Nanobody substitutions against phosphoribosylglycineamide synthetase

A leucine on a helix of the target, phosphoribosylglycineamide synthetase from Pseudomonadota, is the landmark of this site: the nanobody's CDR1, CDR3 and framework all converge on it. All structures here are predicted, and the binding outcomes are computed from them rather than measured.

Target sequence: MKVLVIGNGGREHALAWKAAQSPLVETVFVAPGNAGTALEPALQNVAISVTDIPALLDFAQNEKDRSDHRRPGSAAGERRG

Starting nanobody: EVQLVESGGGLVQPGGSLRLSCAASGYTDSIAIMGWYRQAPGKGREFVAAINRDGITSYADSVKGRFTISRDNSKNTVYLQMNSLRAEDTAVYYCAALLALLLIELYWGQGTQVTVSS

Predicted starting complex, target first:
Amino acid sequence: MKVLVIGNGGREHALAWKAAQSPLVETVFVAPGNAGTALEPALQNVAISVTDIPALLDFAQNEKDRSDHRRPGSAAGERRG
Amino acid sequence: EVQLVESGGGLVQPGGSLRLSCAASGYTDSIAIMGWYRQAPGKGREFVAAINRDGITSYADSVKGRFTISRDNSKNTVYLQMNSLRAEDTAVYYCAALLALLLIELYWGQGTQVTVSS
Repeated sequence: MKVLVIGNGGREHALAWKAAQSPLVETVFVAPGNAGTALEPALQNVAISVTDIPALLDFAQNEKDRSDHRRPGSAAGERRG
Repeated sequence: EVQLVESGGGLVQPGGSLRLSCAASGYTDSIAIMGWYRQAPGKGREFVAAINRDGITSYADSVKGRFTISRDNSKNTVYLQMNSLRAEDTAVYYCAALLALLLIELYWGQGTQVTVSS
């Protein structure tokens, strides 16, 4: 499963690091994260501000669609209405 | 798990107003963003408005100046005040929530129909 942590502080770093310890967690994204989270091999910073609401919503939807085992391949027409 | 319950949809004349409500329950301390999407017949679901915990709002260009989102954190409820409604606002309106520290996905309500017709 994929997890999103929203924030750029030490609390968010600790929470993201703790989430990454679970063997069920595939990826932990931190938006925007900080220099400390950027250095953690288990974490992946995403350059989206905590106030960029549309970008955060789009990111969450796009990552869910890419990881969904019910959809074959990466060529899915997600977001087509 | 988060549950979202929408209300306030209905039939209204052009130029009229409606207020939608969405009440959240379950894991509500983890909700980072709540908002609204809409889907007109034969079209994709489109972003309408959202609000984060700090009260920062975002609106689609098509609704700016006419719609207002607000949040009552004590009730875990968001409201969408829709004014100056037009026929093109006709759609099913869905409440959405993005949780921090949980699975990366949006949680959705079942939708409420808004119909703007003469």

Residues are numbered sequentially along each chain, not by an antibody scheme. The landmark is target Leu57, met by binder Ile33, Phe47, Leu98 and Leu106. CDR2 sits near target Ile53, while CDR3 runs along the target strand containing Lys2 and Leu4. Every substitution is in the binder, and each step is compared with the best design so far.

Step 1. Q: Does I56M+S58L+L101F weaken or strengthen predicted binding? A: It weakens it. Originally, CDR2's Ile56 and Ser58 rest against target Ile53, and CDR3's Leu101 touches target Val5 and Leu15. The variant cannot be placed reliably on the target, and no single substitution can be blamed.

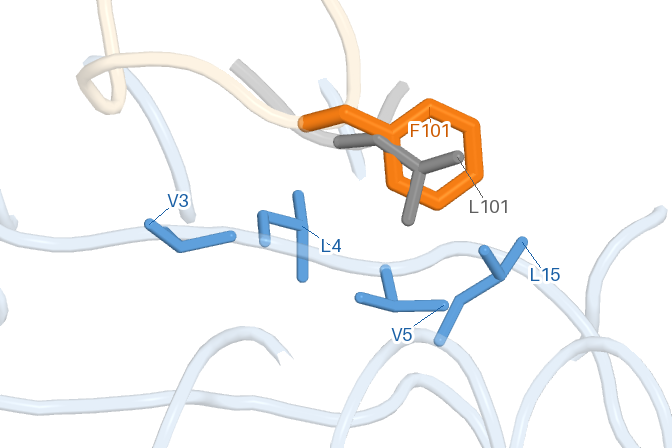
L101F is shown near target Val3, Leu4, Val5 and Leu15, with the old side chain gray, the new one orange and target residues blue. Only one of the repeated predictions is pictured each time, with dashes for its possible hydrogen bonds; only those that persist from model to model count as bonds in the text.

Step 2. Q: Is the I51P variant expected to gain or lose affinity? A: It loses predicted affinity, and its position on the target becomes uncertain. CDR2's Ile51 only grazes target Ile53, so lost packing explains little. Proline, which lacks a backbone NH, may distort the base of the loop.

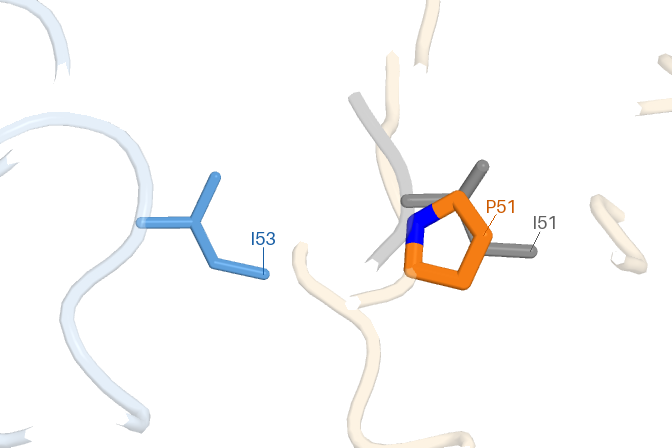
I51P is shown beside target Ile53.

Step 3. Q: Say we put L98I into the binder: gain, loss or no real change in modelled binding? A: Loss, with no dependable model of the complex. CDR3's Leu98 nestles against target Leu56, Leu57 and Ala60. Isoleucine is equally large but branches nearer the backbone, so shape probably matters here.

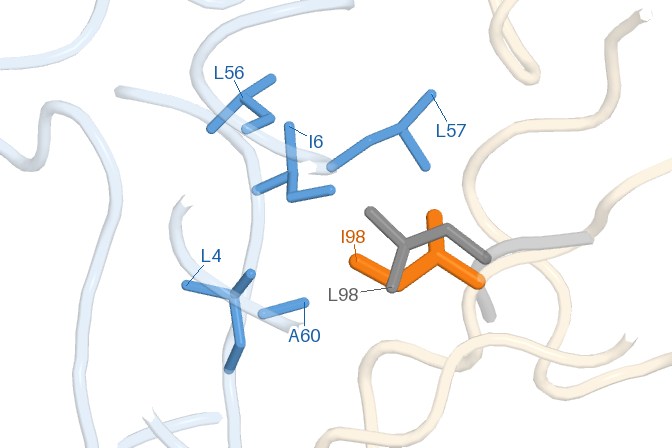
L98I is shown with target Leu4, Ile6, Leu56, Leu57 and Ala60.

Step 4. Q: Does N52M make this a weaker binder in the prediction? A: Yes, weaker. CDR2's Asn52 lies against target Ile53. Methionine might seem a good partner for that nonpolar residue, but no clear binding arrangement emerges to show what it does.

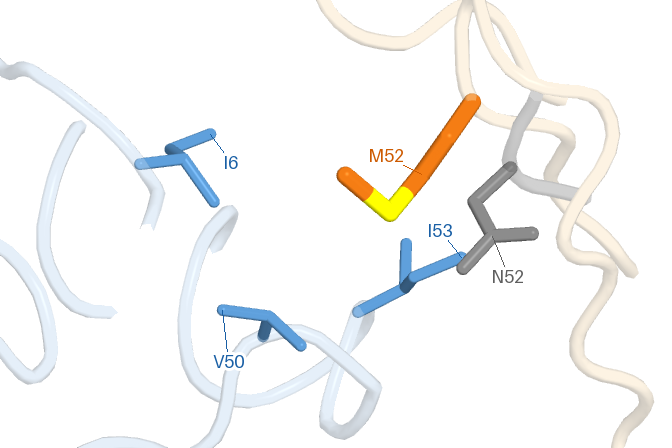
N52M is shown with target Ile6, Val50 and Ile53.

Step 5. Q: Does N52Y reduce the computed affinity? A: Yes, it reduces it. Asn52's contact with target Ile53 again gives way to an uncertain placement. Since methionine and tyrosine both fare worse, this position may prefer a compact, polar side chain.

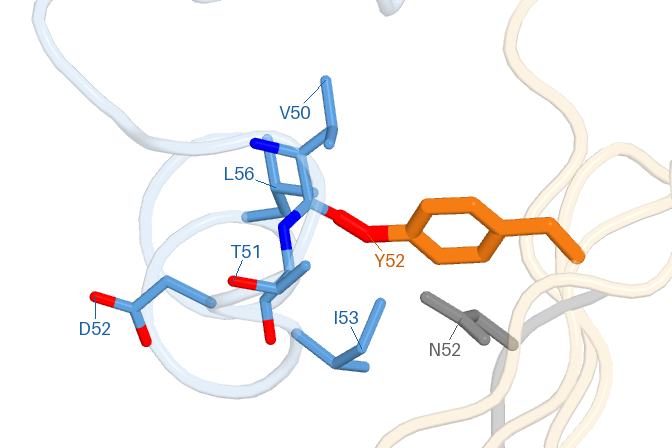
N52Y is shown with target Val50, Thr51, Ile53 and Leu56.

Step 6. Q: Up, down or flat: how does I51L+L98I+I104N affect predicted binding? A: Down, without a trustworthy pose. CDR3's Ile104 sits among target Leu4, Phe29, Phe59 and Ala60, a nonpolar setting that seems ill suited to asparagine. However, L98I is unfavorable alone, so the effects of I104N and I51L remain unknown.

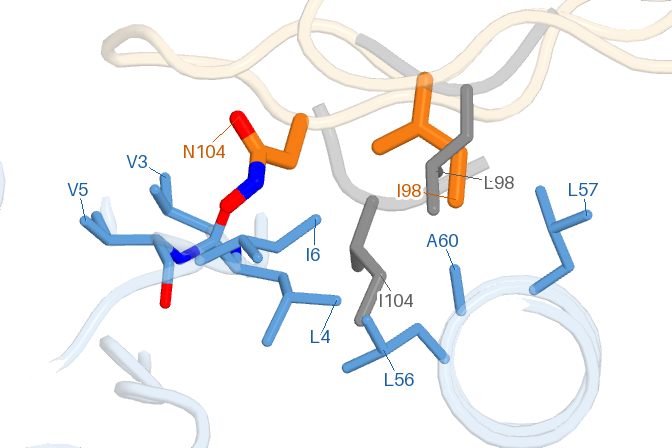
I104N and L98I are shown with target Leu4, Ile6, Leu56, Leu57 and Ala60.

Step 7. Q: Does I56H+L102I+L106H weaken or strengthen modelled binding? A: It weakens it, and the complex is no longer predicted with confidence. Binder Ile56 had met target Thr51 and Ile53, Leu106 had met Leu57 and Gln61, and Leu102 had only brushed the strand. Histidines may be too polar for those packing roles, but the substitutions are not separated.

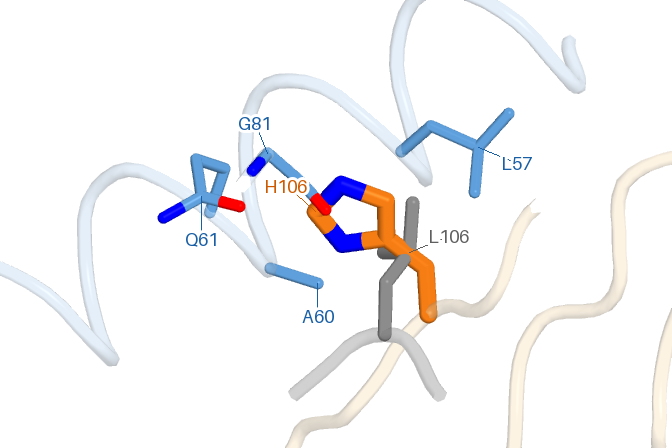
L106H is shown with target Leu57, Ala60 and Gln61.

Step 8. Q: Is the E105Q variant expected to gain or lose affinity? A: It gains a great deal of predicted affinity and becomes the best design so far. CDR3's Glu105 forms a salt bridge with target Lys64, whereas neutral Gln105 simply lies against it. Binder Leu101 also loses touch with target Leu15, and Leu103 with Met1. These losses do not explain the gain, but the salt bridge is evidently dispensable.

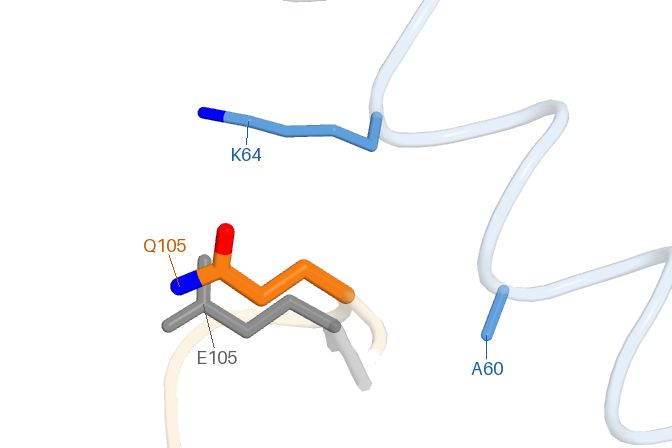
E105Q is shown with target Ala60 and Lys64.

Step 9. Q: Say we add L101F to this design: gain, loss or no real change in computed binding? A: Loss. Phenylalanine keeps leucine's backbone hydrogen bond to target Leu4 and its contact with Val5, and also reaches Leu15, while binder Leu98 picks up target Ala60. The contacts leave the drop unexplained.

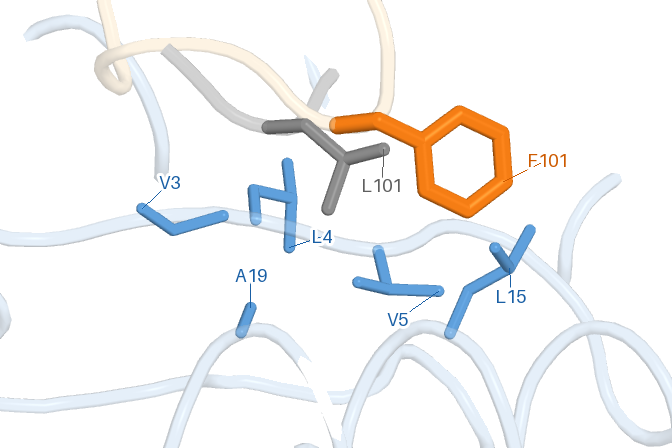
L101F is shown with target Val3, Leu4, Val5, Leu15 and Ala19.

Step 10. Q: Does I104V make this a weaker binder in the prediction? A: No, predicted binding is about unchanged, and Ile104 stays. Valine keeps the backbone hydrogen bond to target Lys2 and most of the packing, trading Phe29 for Phe59. Either branched, nonpolar side chain appears to suit this pocket.

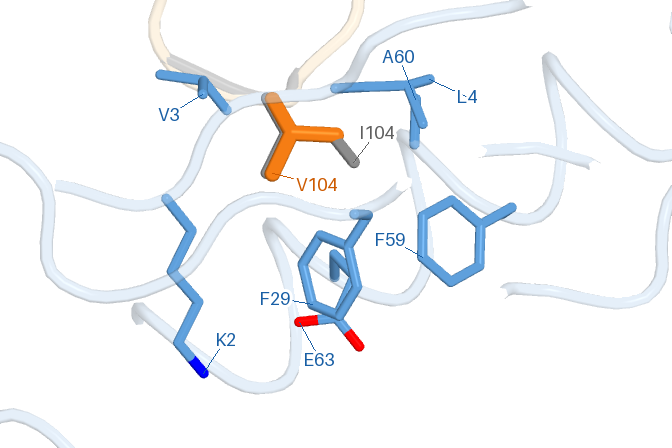
I104V is shown with target Lys2, Leu4, Phe29, Phe59, Ala60 and Glu63.

Step 11. Q: Does L102G reduce the computed affinity? A: No, it raises it, and the substitution is carried forward. CDR3's Leu102 only skims target Lys2, Val3 and Leu4. Gly102 forms a backbone hydrogen bond with Leu4, taking over from binder Leu101, which also leaves target Val5. Binder Leu98 gains target Ile6 and Ala60, and Tyr37 now packs against target Gln61. Glycine's flexibility plausibly lets the loop settle better along the strand.

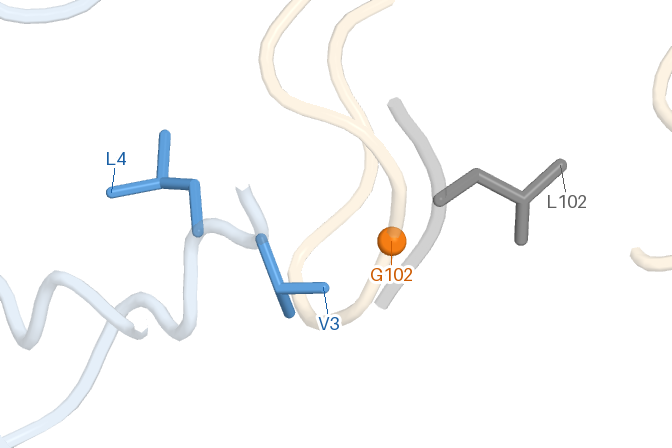
L102G is shown with target Val3 and Leu4.

Step 12. Q: Up, down or flat: how does L98Y+L101I+G102S affect predicted binding? A: Sharply down, with no credible placement. Beforehand, binder Leu98 spans target Leu4, Ile6, Leu56, Leu57 and Ala60, Leu101 touches Leu15, and Gly102 bonds to Leu4. Tyrosine could crowd the pocket and serine could restrict the backbone, but no cause is isolated.

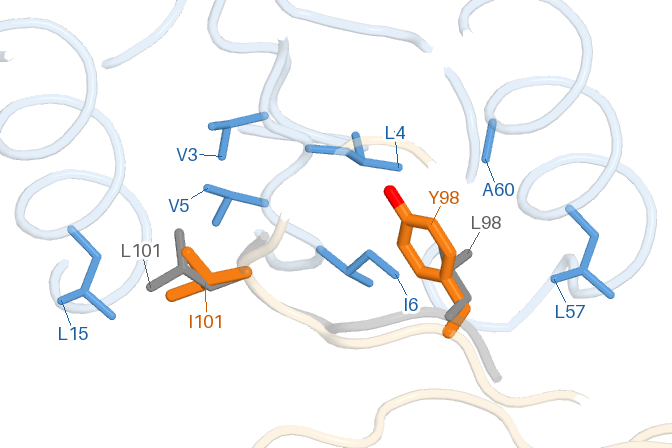
L98Y and L101I are shown with target Leu4, Ile6, Leu15, Leu57 and Ala60.

Step 13. Q: Does L106F weaken or strengthen modelled binding? A: It weakens it greatly. The ring keeps leucine's contacts with target Leu57 and Gln61 and adds Ala60, while binder Leu101 regains target Val5. However, framework Tyr37 loses both its hydrogen bond and its packing with target Gln61, suggesting that the extra bulk disrupts this neighboring interaction.

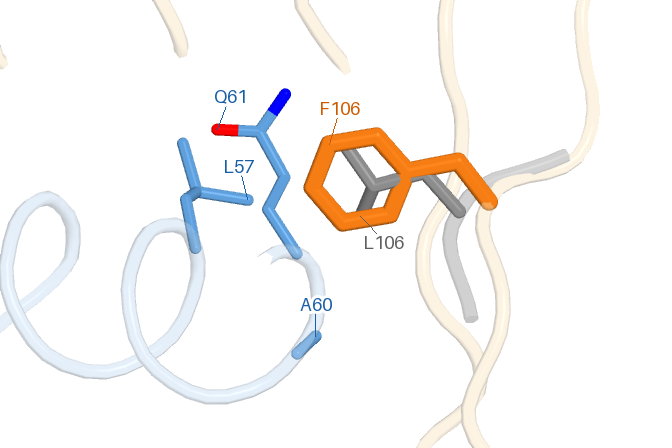
L106F is shown with target Leu57, Ala60 and Gln61.

Step 14. Q: Is the I51Y+L101F+I104V variant expected to gain or lose affinity? A: It gains predicted affinity, and all three substitutions are kept. Binder position 101 trades target Leu15 for Val3, Val5 and Ala19, and Tyr37 gains target Leu57. Val104 keeps isoleucine's contacts, and Tyr51 still only grazes target Ile53. L101F is unfavorable in step 9, so Gly102 may have changed how the ring fits, though no substitution can claim the credit alone.

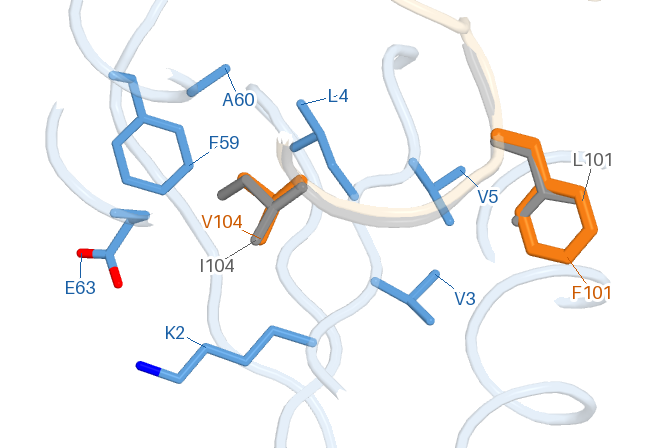
I104V and L101F are shown with target Lys2, Val3, Val5, Phe59 and Ala60.

Step 15. Q: Say we introduce L98A: gain, loss or no real change in computed binding? A: A large loss. Leu98 bridges target Leu4 and Ile6 on the strand with Leu56 and Leu57 on the helix, while alanine scarcely reaches Leu57. Binder Tyr37 also lets go of target Gln61. New contacts from binder Phe47 and Leu106 apparently cannot make up for the emptied pocket.

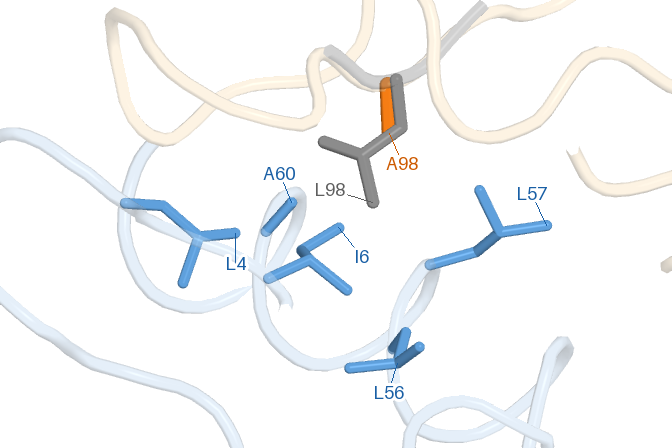
L98A is shown with target Leu4, Ile6, Leu56, Leu57 and Ala60.

Step 16. Q: Does S58Q make this a weaker binder in the prediction? A: No, predicted binding is essentially unchanged, and Ser58 stays. Both residues lie against target Ile53 and Pro54, so this CDR2 position seems to have room for a longer polar side chain without profiting from it.

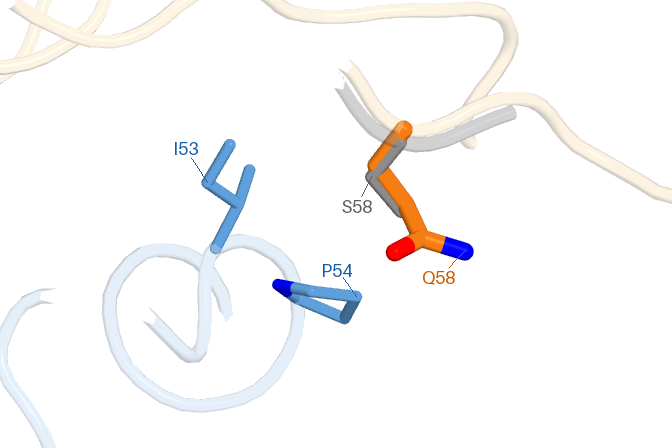
S58Q is shown with target Ile53 and Pro54.

Step 17. Q: Does F101G reduce the computed affinity? A: Yes, it reduces it. Phe101 covers target Val3, Val5 and Ala19, whereas glycine makes only glancing contact with Leu4 and Val5. The lost nonpolar packing is the likely cause.

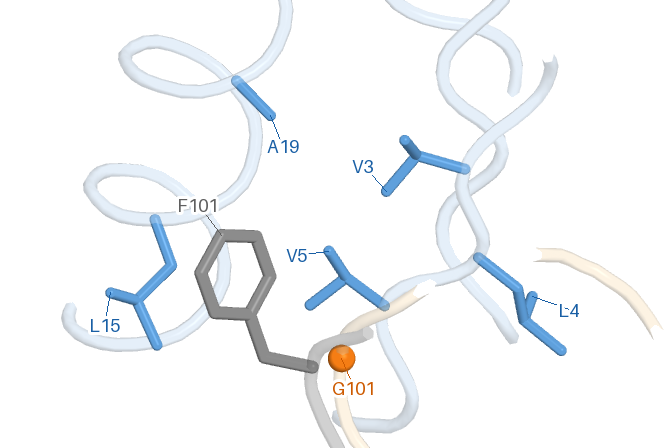
F101G is shown with target Val3, Leu4, Val5, Leu15 and Ala19.

The best design overall comes from step 14 and carries I51Y+L101F+L102G+I104V+E105Q. Its interface is confidently modelled, and its predicted binding is far better than that of the starting nanobody.

Final nanobody: EVQLVESGGGLVQPGGSLRLSCAASGYTDSIAIMGWYRQAPGKGREFVAAYNRDGITSYADSVKGRFTISRDNSKNTVYLQMNSLRAEDTAVYYCAALLAFGLVQLYWGQGTQVTVSS

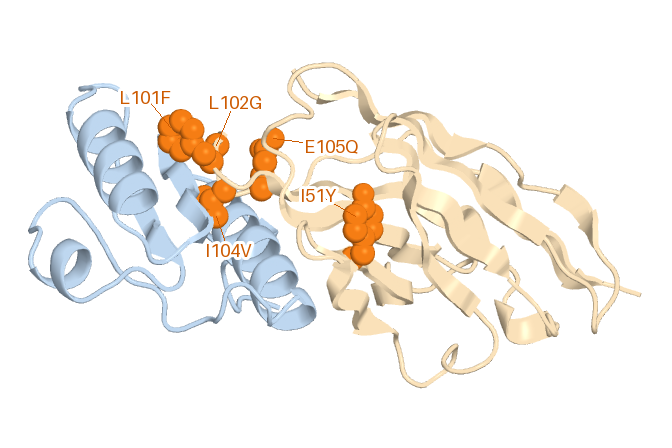
The final complex is shown with the target pale blue, the binder pale orange and the side chains that differ from the start as orange spheres.

For this target, the predictions favor a CDR3 that pairs with the strand and fills the nonpolar space between strand and helix. Binder Ala100, Gly102 and Val104 make backbone hydrogen bonds to target Ile6, Leu4 and Lys2, respectively. The favored side chains are leucine at binder position 98, valine or isoleucine at 104, glycine at 102 with phenylalanine beside it at 101, and neutral glutamine rather than glutamate at 105. Along the helix, they favor keeping binder Ile33 and Phe47 on target Leu57, and Leu106 alongside Tyr37's hydrogen bond to target Gln61. In CDR2, Asn52 is preferred, while position 58 accepts serine or glutamine.

The predictions argue against shrinking or reshaping binder Leu98, removing the side chain at 101, placing proline at 51, or adding bulk at 52 or 106. An extra contact does not by itself promise better predicted binding, and a substitution's value may depend on its neighbors.